Point changes in a minibinder against an archaeal cold-shock domain protein

The starting design was an 83-residue, three-helix minibinder that lay with its third helix across the strands of its target, a CSD (cold-shock domain) protein from Candidatus Bathyarchaeota. The structures and binding outcomes here are all predictions, with no affinity measurement behind them.

Target sequence: MEVRGPLKGTVKRWLTGRGYGFIEPDEGEKEVFVHHSEIGGLYELKEGQRVEFEVQSTYRGPRAVNVKLEE

Starting binder sequence: SEEEEETEEDEEELEEMADQIEALRRAVLGGSGNLNSIRQQSDAIVDEAEAIARQNPQVQEAYMELLMAAFRLELAIERKLQQ

Modelled complex:
Amino acid sequence: MEVRGPLKGTVKRWLTGRGYGFIEPDEGEKEVFVHHSEIGGLYELKEGQRVEFEVQSTYRGPRAVNVKLEE
Amino acid sequence: SEEEEETEEDEEELEEMADQIEALRRAVLGGSGNLNSIRQQSDAIVDEAEAIARQNPQVQEAYMELLMAAFRLELAIERKLQQ
């Protein structure tokens, strides 16, 4: 299981009812999936929130792990 | 073991459900189907997957990958609506 990072980005959208959202990285081309389990003690993030995270490659694409608030 | 076999079966079911969501995404990209109906079908699949994951915590990774498929479908729908 390989992870890359840390990277920085901005939460683009959060779907509270499903417990996930996605981050637009400062660098790179693809939005990155983030599940609430990766945001340490929080269930949701806010759109526009600055975050630091790592990217884990999966069969269905990249996902964010170890997500932390920048601010 | 019996627990391992049940987990493998649940993981396979979740993978099949994720593949169904990917097929919906391909339909969106190909310009076929009603977008609201496709979104409703995806939501129903996610609801079923959530029930499986709630009953079997060992399949959380497979469930999360299904949610990733749902995320990619939602992105495709949003991009189509912008055209």
């Amino acid at each position: 299981m390989e992870v890359r990072g840390p990277l920085k980005g901005t939460v683009k959208r959060w779907l509270t009812g499903r417990g996930y959202g996605f981050i637009e990285p400062d660098e790179g081309e693809k939005e990155v999936f983030v599940h609430h389990s990766e945001i340490g003690g929080l269930y949701e993030l806010k759109e526009g929130q600055r975050v630091e995270f790592e990217v884990q490659s999966t069969y269905r694409g990249p996902r964010a792990v170890n997500v932390k608030l920048e601010e | 073991s019996e627990e391992e076999e049940e987990t493998e079966e649940d993981e396979e079911e979740l993978e099949e459900m994720a593949d169904q969501i990917e097929a919906l995404r391909r339909a969106v990209l190909g310009g076929s189907g009603n977008l609201n109906s496709i979104r409703q079908q995806s939501d129903a699949i996610v609801d079923e997957a959530e029930a499986i994951a709630r009953q079997n915590p060992q399949v959380q990774e497979a469930y999360m990958e299904l949610l990733m498929a749902a995320f990619r479908l939602e992105l495709a729908i949003e991009r189509k609506l912008q055209q």

On helix 3, the binder's Met64, Leu67, Met68, Phe71 and Leu75 covered a largely aromatic patch formed by the target's Tyr20, Phe22, Phe33 and His35. Further along that helix, Glu74 and Glu78 formed salt bridges with target Arg13, and Arg79 formed one with target Glu31. From helix 1, Asp19 and Glu22 paired with Arg60 in a target loop. From helix 2, Asp43, Val46 and Asp47 gathered around target Arg18. Each mutant was made from the running best and compared with it, and all changes refer to binder positions.

E78L retained the predicted affinity of the starting design. Glu78, near the end of helix 3, had formed a salt bridge with target Arg13, and leucine packed against the same arginine instead. Arginine offers a stretch of hydrocarbon as well as a charge, so one kind of contact may have made up for the other. The change was not kept.

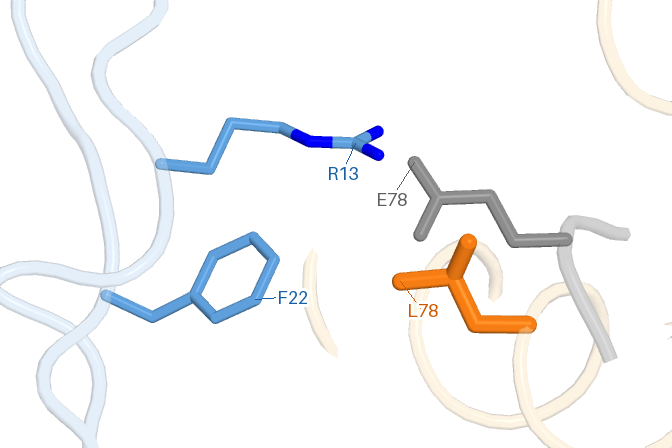
E78L beside target Arg13 and Phe22, with the old side chain in gray, the new one in orange and the target's residues in blue. Throughout, dashed lines are the polar contacts of just the one model drawn; only those that persist from model to model count as bonds in the text.

Predicted affinity following E61K turned out essentially unchanged. Glu61 on helix 3 had only grazed target Arg63, and lysine found no lasting contact. In this design there was apparently little for the charge reversal to disturb. Glu61 stayed.

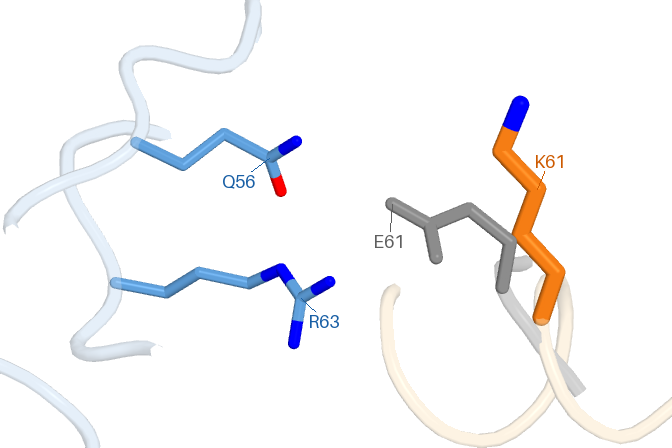
E61K with target Gln56 and Arg63.

D19N+L75Y was expected to weaken binding. On helix 1, the neutral Asn19 hardly reached target Arg60, with which aspartate had formed a salt bridge. On helix 3, Leu75 had packed against target Phe22 and Glu31, whereas the larger tyrosine made no stable contact. Binder Phe71 and Arg79 also lost hold of Glu31. Either change could have caused the decline, and both were dropped.

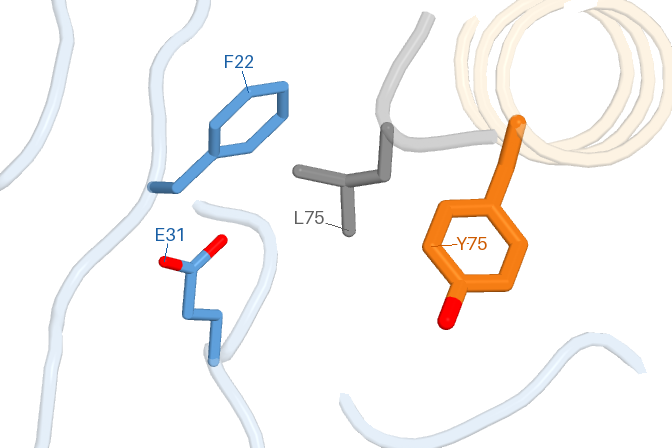
L75Y with target Phe22 and Glu31.

A70M probably made no real difference to affinity, going by the prediction. Ala70 on helix 3 only brushed target Tyr20, and methionine did no more despite its length. The position seemed too far to the side of the interface to profit from the extra hydrophobic surface, and alanine was retained.

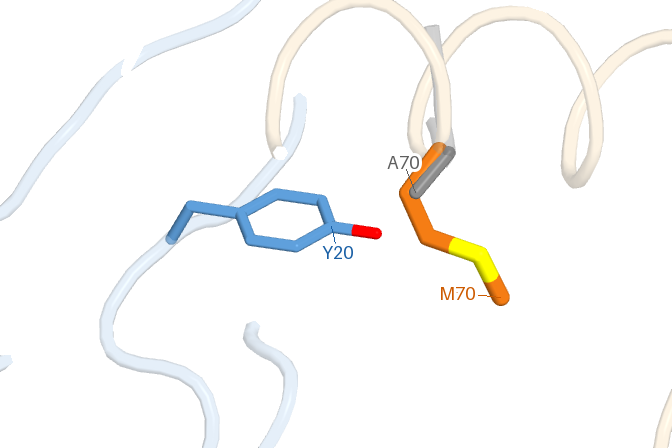
A70M with target Tyr20.

The computed effect of L67F+A69L on binding was strongly unfavorable. Both positions lay on helix 3, where Leu67 had packed against target Tyr20 and Phe33, and Ala69 had been at the fringe of target Arg60. The mutant could not be placed on the target with confidence, so its contacts were unknown. A rigid ring may have fitted poorly where leucine sat, but that could not be separated from the effect of Leu69. Neither change was kept.

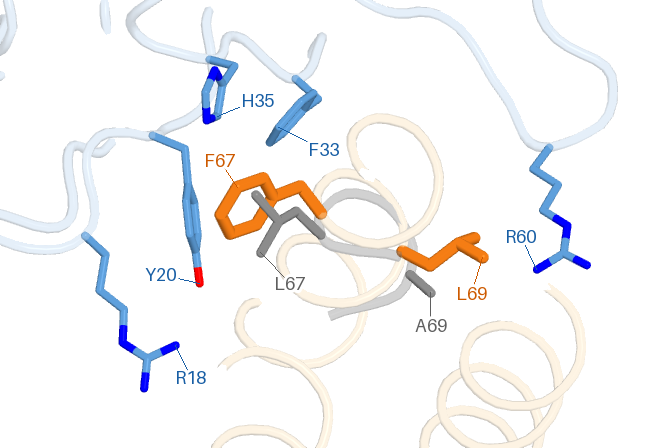
L67F+A69L with target Arg18, Tyr20, Phe33, His35 and Arg60.

A18E+F71Y diminished predicted affinity versus the running best. Ala18 on helix 1 had made only glancing contact with target Arg60, while Phe71 on helix 3 had sat among target Tyr20, Phe22, Glu31 and Phe33. This mutant also lacked a reliable bound model. The hydroxyl of tyrosine can be costly to bury without a hydrogen-bond partner, although the new charge at position 18 could also have been responsible. The starting design remained the running best.

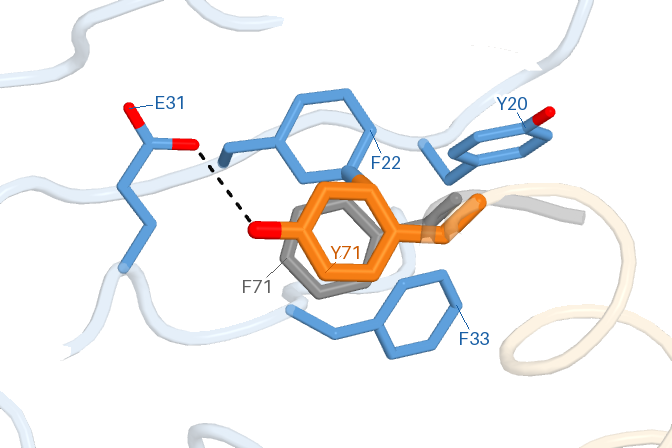
F71Y with target Tyr20, Phe22, Glu31 and Phe33.

Modelled affinity following M64L+A69E came out higher. Met64 on helix 3 had reached target Phe33, His35 and Arg63, and the shorter leucine kept only His35. Glu69, however, packed against target Arg60 and formed a salt bridge with it, where alanine had scarcely made contact. Another acid beside this arginine was a plausible source of the gain, though neither change was tested alone. Both were carried forward in the new running best.

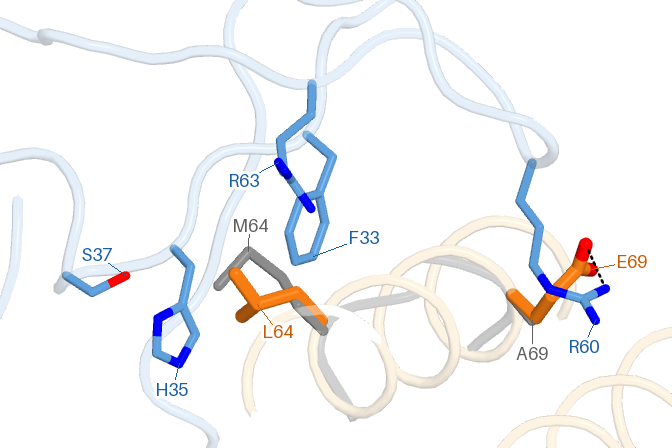
M64L+A69E with target Phe33, His35, Ser37, Arg60 and Arg63.

N34D+M68Y was predicted to weaken binding. Position 34, in a binder loop, had no steady contact as either residue. Met68 on helix 3 had packed against target Phe33, Gly61 and Arg63. Tyrosine kept Phe33 and Gly61, gave up Arg63, reached Arg60 and Pro62, and hydrogen-bonded to the Pro62 backbone. Elsewhere, binder Asp43, Glu65 and Glu74 gained contacts with target Arg18, Arg60 and Arg13 respectively, while binder Arg72 lost its hydrogen bond to the Arg60 backbone. The ring may have displaced the target loop, but the contacts did not clearly explain the decline. The pair was discarded.

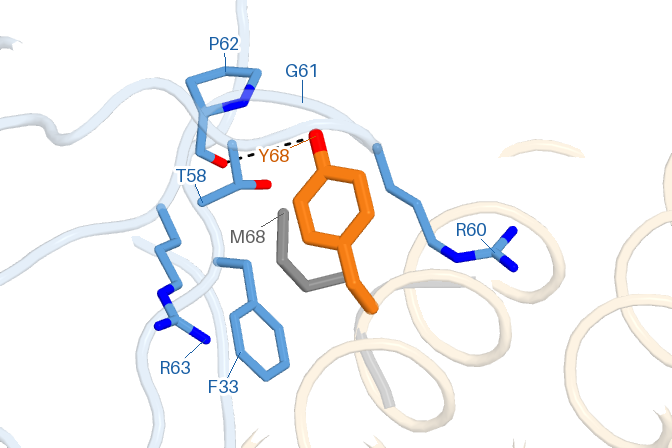
M68Y with target Phe33, Thr58, Arg60, Gly61, Pro62 and Arg63.

For L67Y+E69S, the prediction pointed to a large loss in affinity. Tyrosine replaced the leucine that lay against target Tyr20 and Phe33, and serine removed the charge that paired with target Arg60. No trustworthy complex emerged. Crowding at position 67 and the missing salt bridge were both reasonable explanations, and the running best kept Leu67 and Glu69.

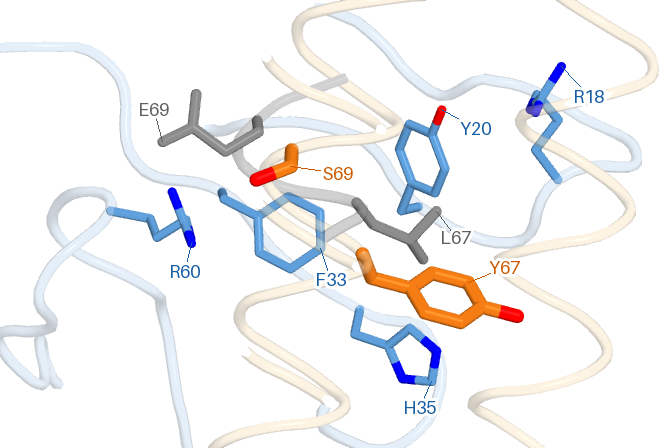
L67Y+E69S with target Arg18, Tyr20, Phe33, His35 and Arg60.

The predicted effect of M17L+M68R was very unfavorable. Met17 on helix 1 had no regular contact with the target, whereas Met68 lay against target Phe33, Gly61 and Arg63. The binding geometry of the mutant was too uncertain to read. Arginine at 68 would bring a positive charge close to target Arg60 and Arg63, which suggested repulsion, although an effect of Leu17 on the binder's own packing could not be excluded. Both methionines stayed.

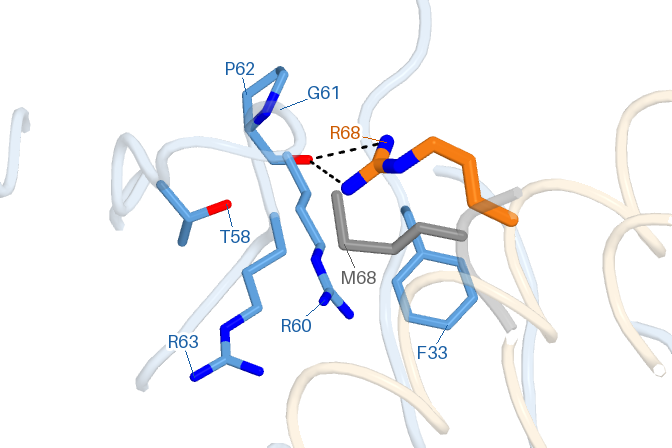
M68R with target Phe33, Thr58, Arg60, Gly61, Pro62 and Arg63.

E65Q greatly improved predicted affinity over the running best. Glu65 on helix 3 had only skimmed target Thr58, Tyr59 and Arg60. Glutamine hydrogen-bonded to Thr58 and to the Arg60 backbone, and packed against Tyr59 and Arg60. On helix 1, binder Glu15 also engaged the loop, gaining packing and a hydrogen bond with Tyr59 and a salt bridge with Arg60.

The two side chains are nearly the same size, but the amide of glutamine can donate hydrogen bonds and is easier to bury than a carboxylate. It probably suited the loop's backbone and hydroxyl groups better, and may have settled the loop within reach of Glu15. Because this was a single change, the gain could be assigned to it, and Gln65 joined the running best.

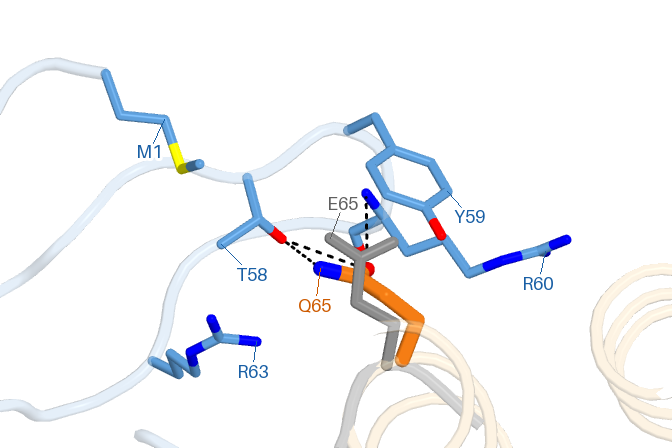
E65Q with target Met1, Thr58, Tyr59, Arg60 and Arg63.

Computed affinity following N36D+Q65E turned out far lower. Position 36 on helix 2 made no consistent contact before or after. The restored Glu65 lost the glutamine's hydrogen bonds and only skirted target Thr58, Tyr59 and Arg60, and binder Glu15 let go of Tyr59 and Arg60. This mirrored the E65Q result, making the reversion the likely cause. The mutant was set aside.

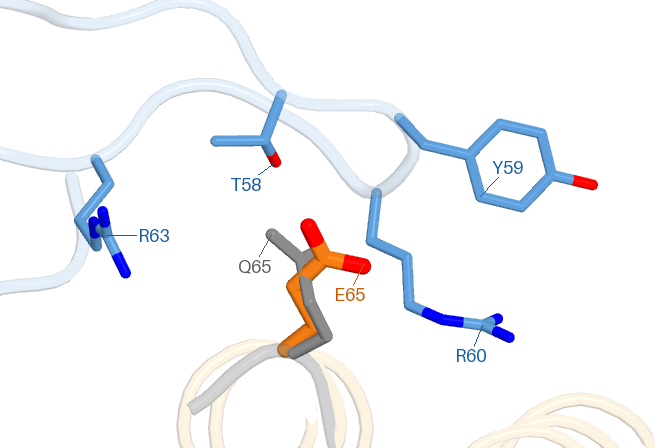
Q65E with target Thr58, Tyr59, Arg60 and Arg63.

E15N+Q65E was expected to weaken binding sharply. Asn15, shorter and neutral, lost target Tyr59 and barely reached Arg60. Glu65 still packed against Arg60 but without the hydrogen bonds to the loop. Binder Ala18 moved against Arg60, and binder Phe71 slipped off target Glu31. Since the reversion could account for a large drop by itself, the separate worth of Glu15 remained unknown. Neither change was adopted.

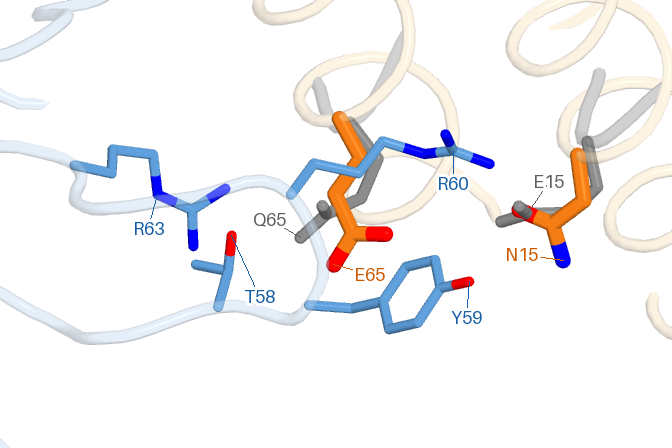
E15N+Q65E with target Thr58, Tyr59, Arg60 and Arg63.

The model for E61L indicated a large loss in affinity. In the running best, Glu61 now formed a salt bridge with target Arg63. Leucine made no lasting contact, and binder Gln65, one helical turn away, lost its hydrogen bond to the target Arg60 backbone. The contrast with the neutral outcome of E61K suggested that the glutamate mattered only once it was properly paired with Arg63, perhaps by helping to steady the loop for Gln65. Glu61 was retained.

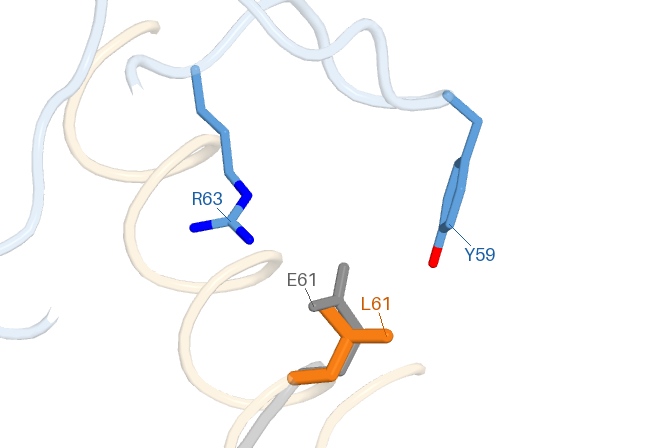
E61L with target Tyr59 and Arg63.

A18F+L64E had a strongly unfavorable predicted effect on binding. Phe18 on helix 1 packed against target Arg60, which alanine had hardly touched. Glu64 kept the leucine's contact with target His35, added packing on Phe33 and Arg63, and formed a salt bridge with Arg63. Binder Glu15, however, lost its hold on Tyr59 and Arg60. The new ring may have crowded it out, or burying a charge beside Phe33 may have cost more than the salt bridge returned. Both changes were rejected.

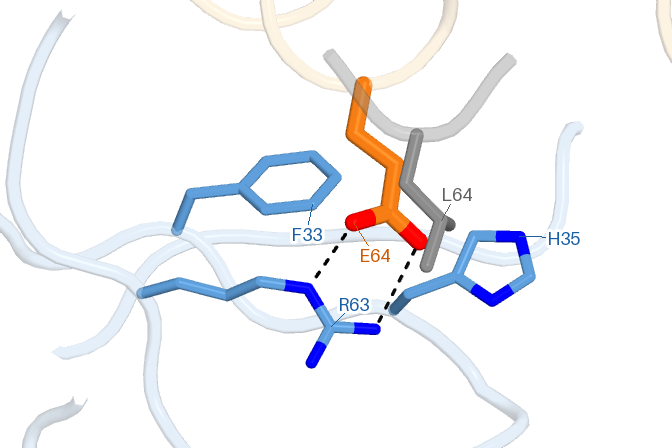
L64E with target Phe33, His35 and Arg63.

E61Q+Q65E left predicted affinity far below that of the running best. The pair swapped an acid and an amide on neighboring turns of helix 3. Gln61 lost the salt bridge and only grazed target Arg63, while Glu65 kept just its packing on target Arg60. Binder Glu15 again disengaged from the loop, and binder Met68 picked up a contact with target Thr58. Net charge was unchanged, so the placement of each group appeared to be what counted. The swap was not kept.

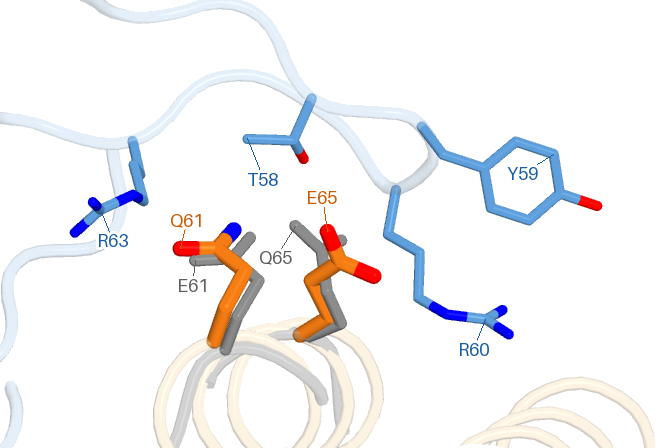
E61Q+Q65E with target Thr58, Tyr59, Arg60 and Arg63.

Predicted affinity following Q65E+E74L was much lower. Glu65 packed against target Thr58 and Arg60 without hydrogen-bonding to them, and binder Glu15 lost its loop contacts. Further along helix 3, position 74 traded its salt bridge with target Arg13 for packing on target Leu15, and binder Phe71 gained contact with target Leu15 and Gly21. The added packing did not appear to offset the reversion, whose effect obscured that of Leu74. The running best stood.

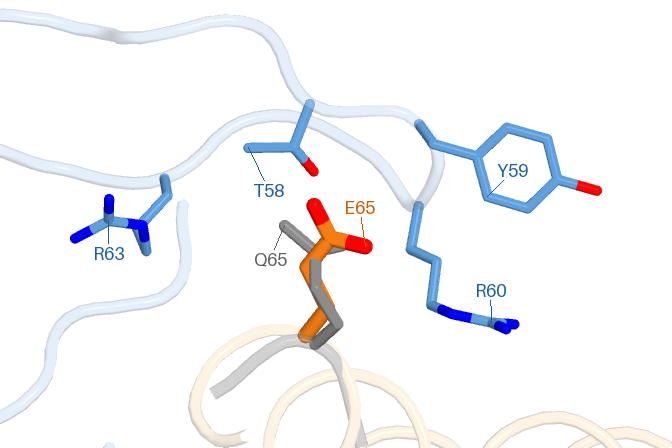
Q65E with target Thr58, Tyr59, Arg60 and Arg63.

F71V was computed to weaken binding. Valine still touched target Tyr20, Phe22 and Phe33, and exchanged Glu31 for Gly21. Binder Glu78 gained packing on target Arg13, but binder Glu50 lost a salt bridge with target Arg18, and binder Met68 came away from target Arg63. A small branched side chain probably could not fill the aromatic patch as the ring had, letting the binder shift. Phe71 stayed.

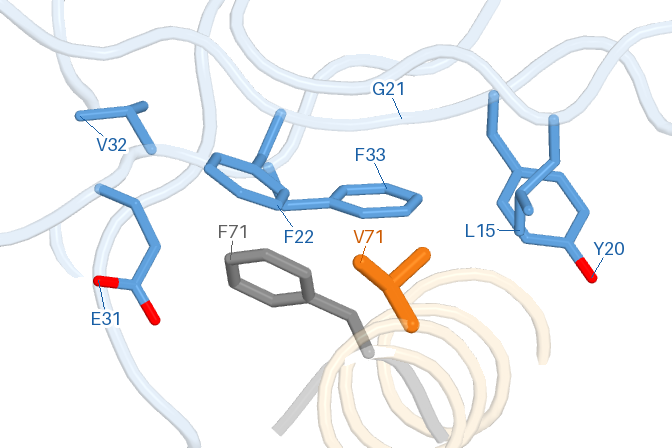
F71V with target Leu15, Tyr20, Gly21, Phe22, Glu31, Val32 and Phe33.

L67F+M68T probably caused a large loss in affinity, according to the prediction. Phe67 kept target Tyr20 and Phe33 and extended to His35. The short Thr68 touched target Arg60 and Gly61 but no longer reached Phe33 or Arg63. Binder Ala18 gained contact with Arg60, while Asp43, Val46 and Asp47 on helix 2 all lost contact with target Arg18. More bulk at one position and less at the next may have tilted the binder, though the two effects could not be told apart. Neither change was carried forward.

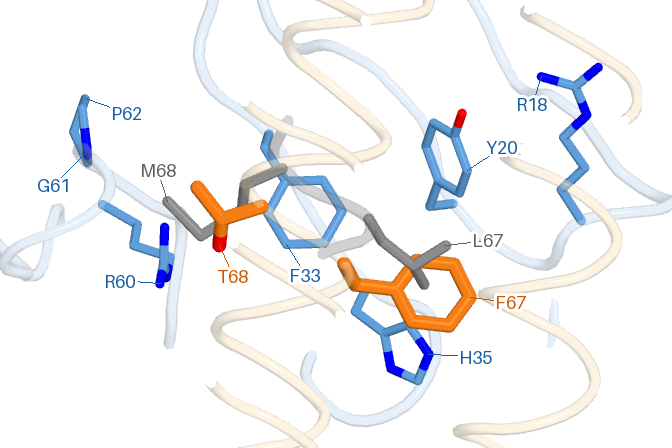
L67F+M68T with target Arg18, Tyr20, Phe33, His35, Arg60, Gly61 and Pro62.

The best design overall carried M64L+E65Q+A69E. It was predicted to bind far better than the start, and its interface was modelled with confidence.

Final binder sequence: SEEEEETEEDEEELEEMADQIEALRRAVLGGSGNLNSIRQQSDAIVDEAEAIARQNPQVQEAYLQLLMEAFRLELAIERKLQQ

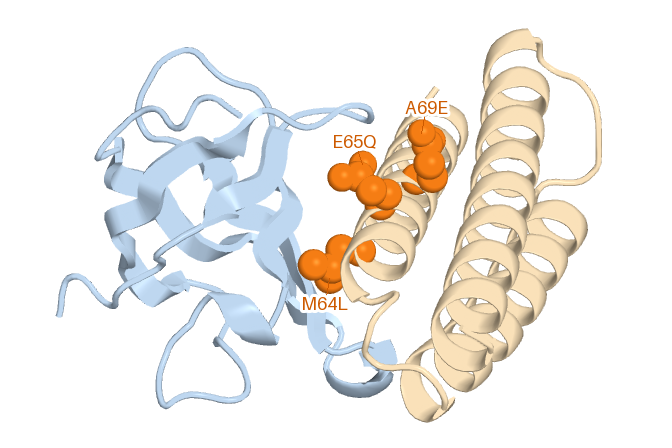
The whole final complex, with the target in pale blue, the binder in pale orange and the side chains that differ from the start as orange spheres.

Taken together, the predictions favored a hydrophobic face on helix 3 against the target's aromatic patch. Binder Phe71 lay against Tyr20, Phe22 and Phe33, Leu67 against Tyr20 and Phe33, Met68 against Phe33, and Leu64 against His35. Shrinking position 71 to valine was unfavorable by itself. Mutants with an aromatic residue at 67, with tyrosine, arginine or threonine at 68, with glutamate at 64, or with tyrosine at 71 or 75 also fared worse, though each carried a second change.

At the target loop from Thr58 to Arg63, the predictions most clearly favored a neutral, hydrogen-bonding glutamine at binder position 65, and disfavored glutamate there. Around it, the preferred design placed Glu61 against Arg63, and Glu15, Asp19, Glu22 and Glu69 against Arg60, with Arg72 bonding to the loop backbone. Acids on helix 2 met target Arg18, Glu74 and Glu78 met target Arg13, and Arg79 met target Glu31. Positions 70 and 78 accepted hydrophobic replacements without predicted benefit. The things to avoid were removing the acid at 61 once it was paired with Arg63, and adding contacts at the expense of the hold that Gln65 and Glu15 had on the loop.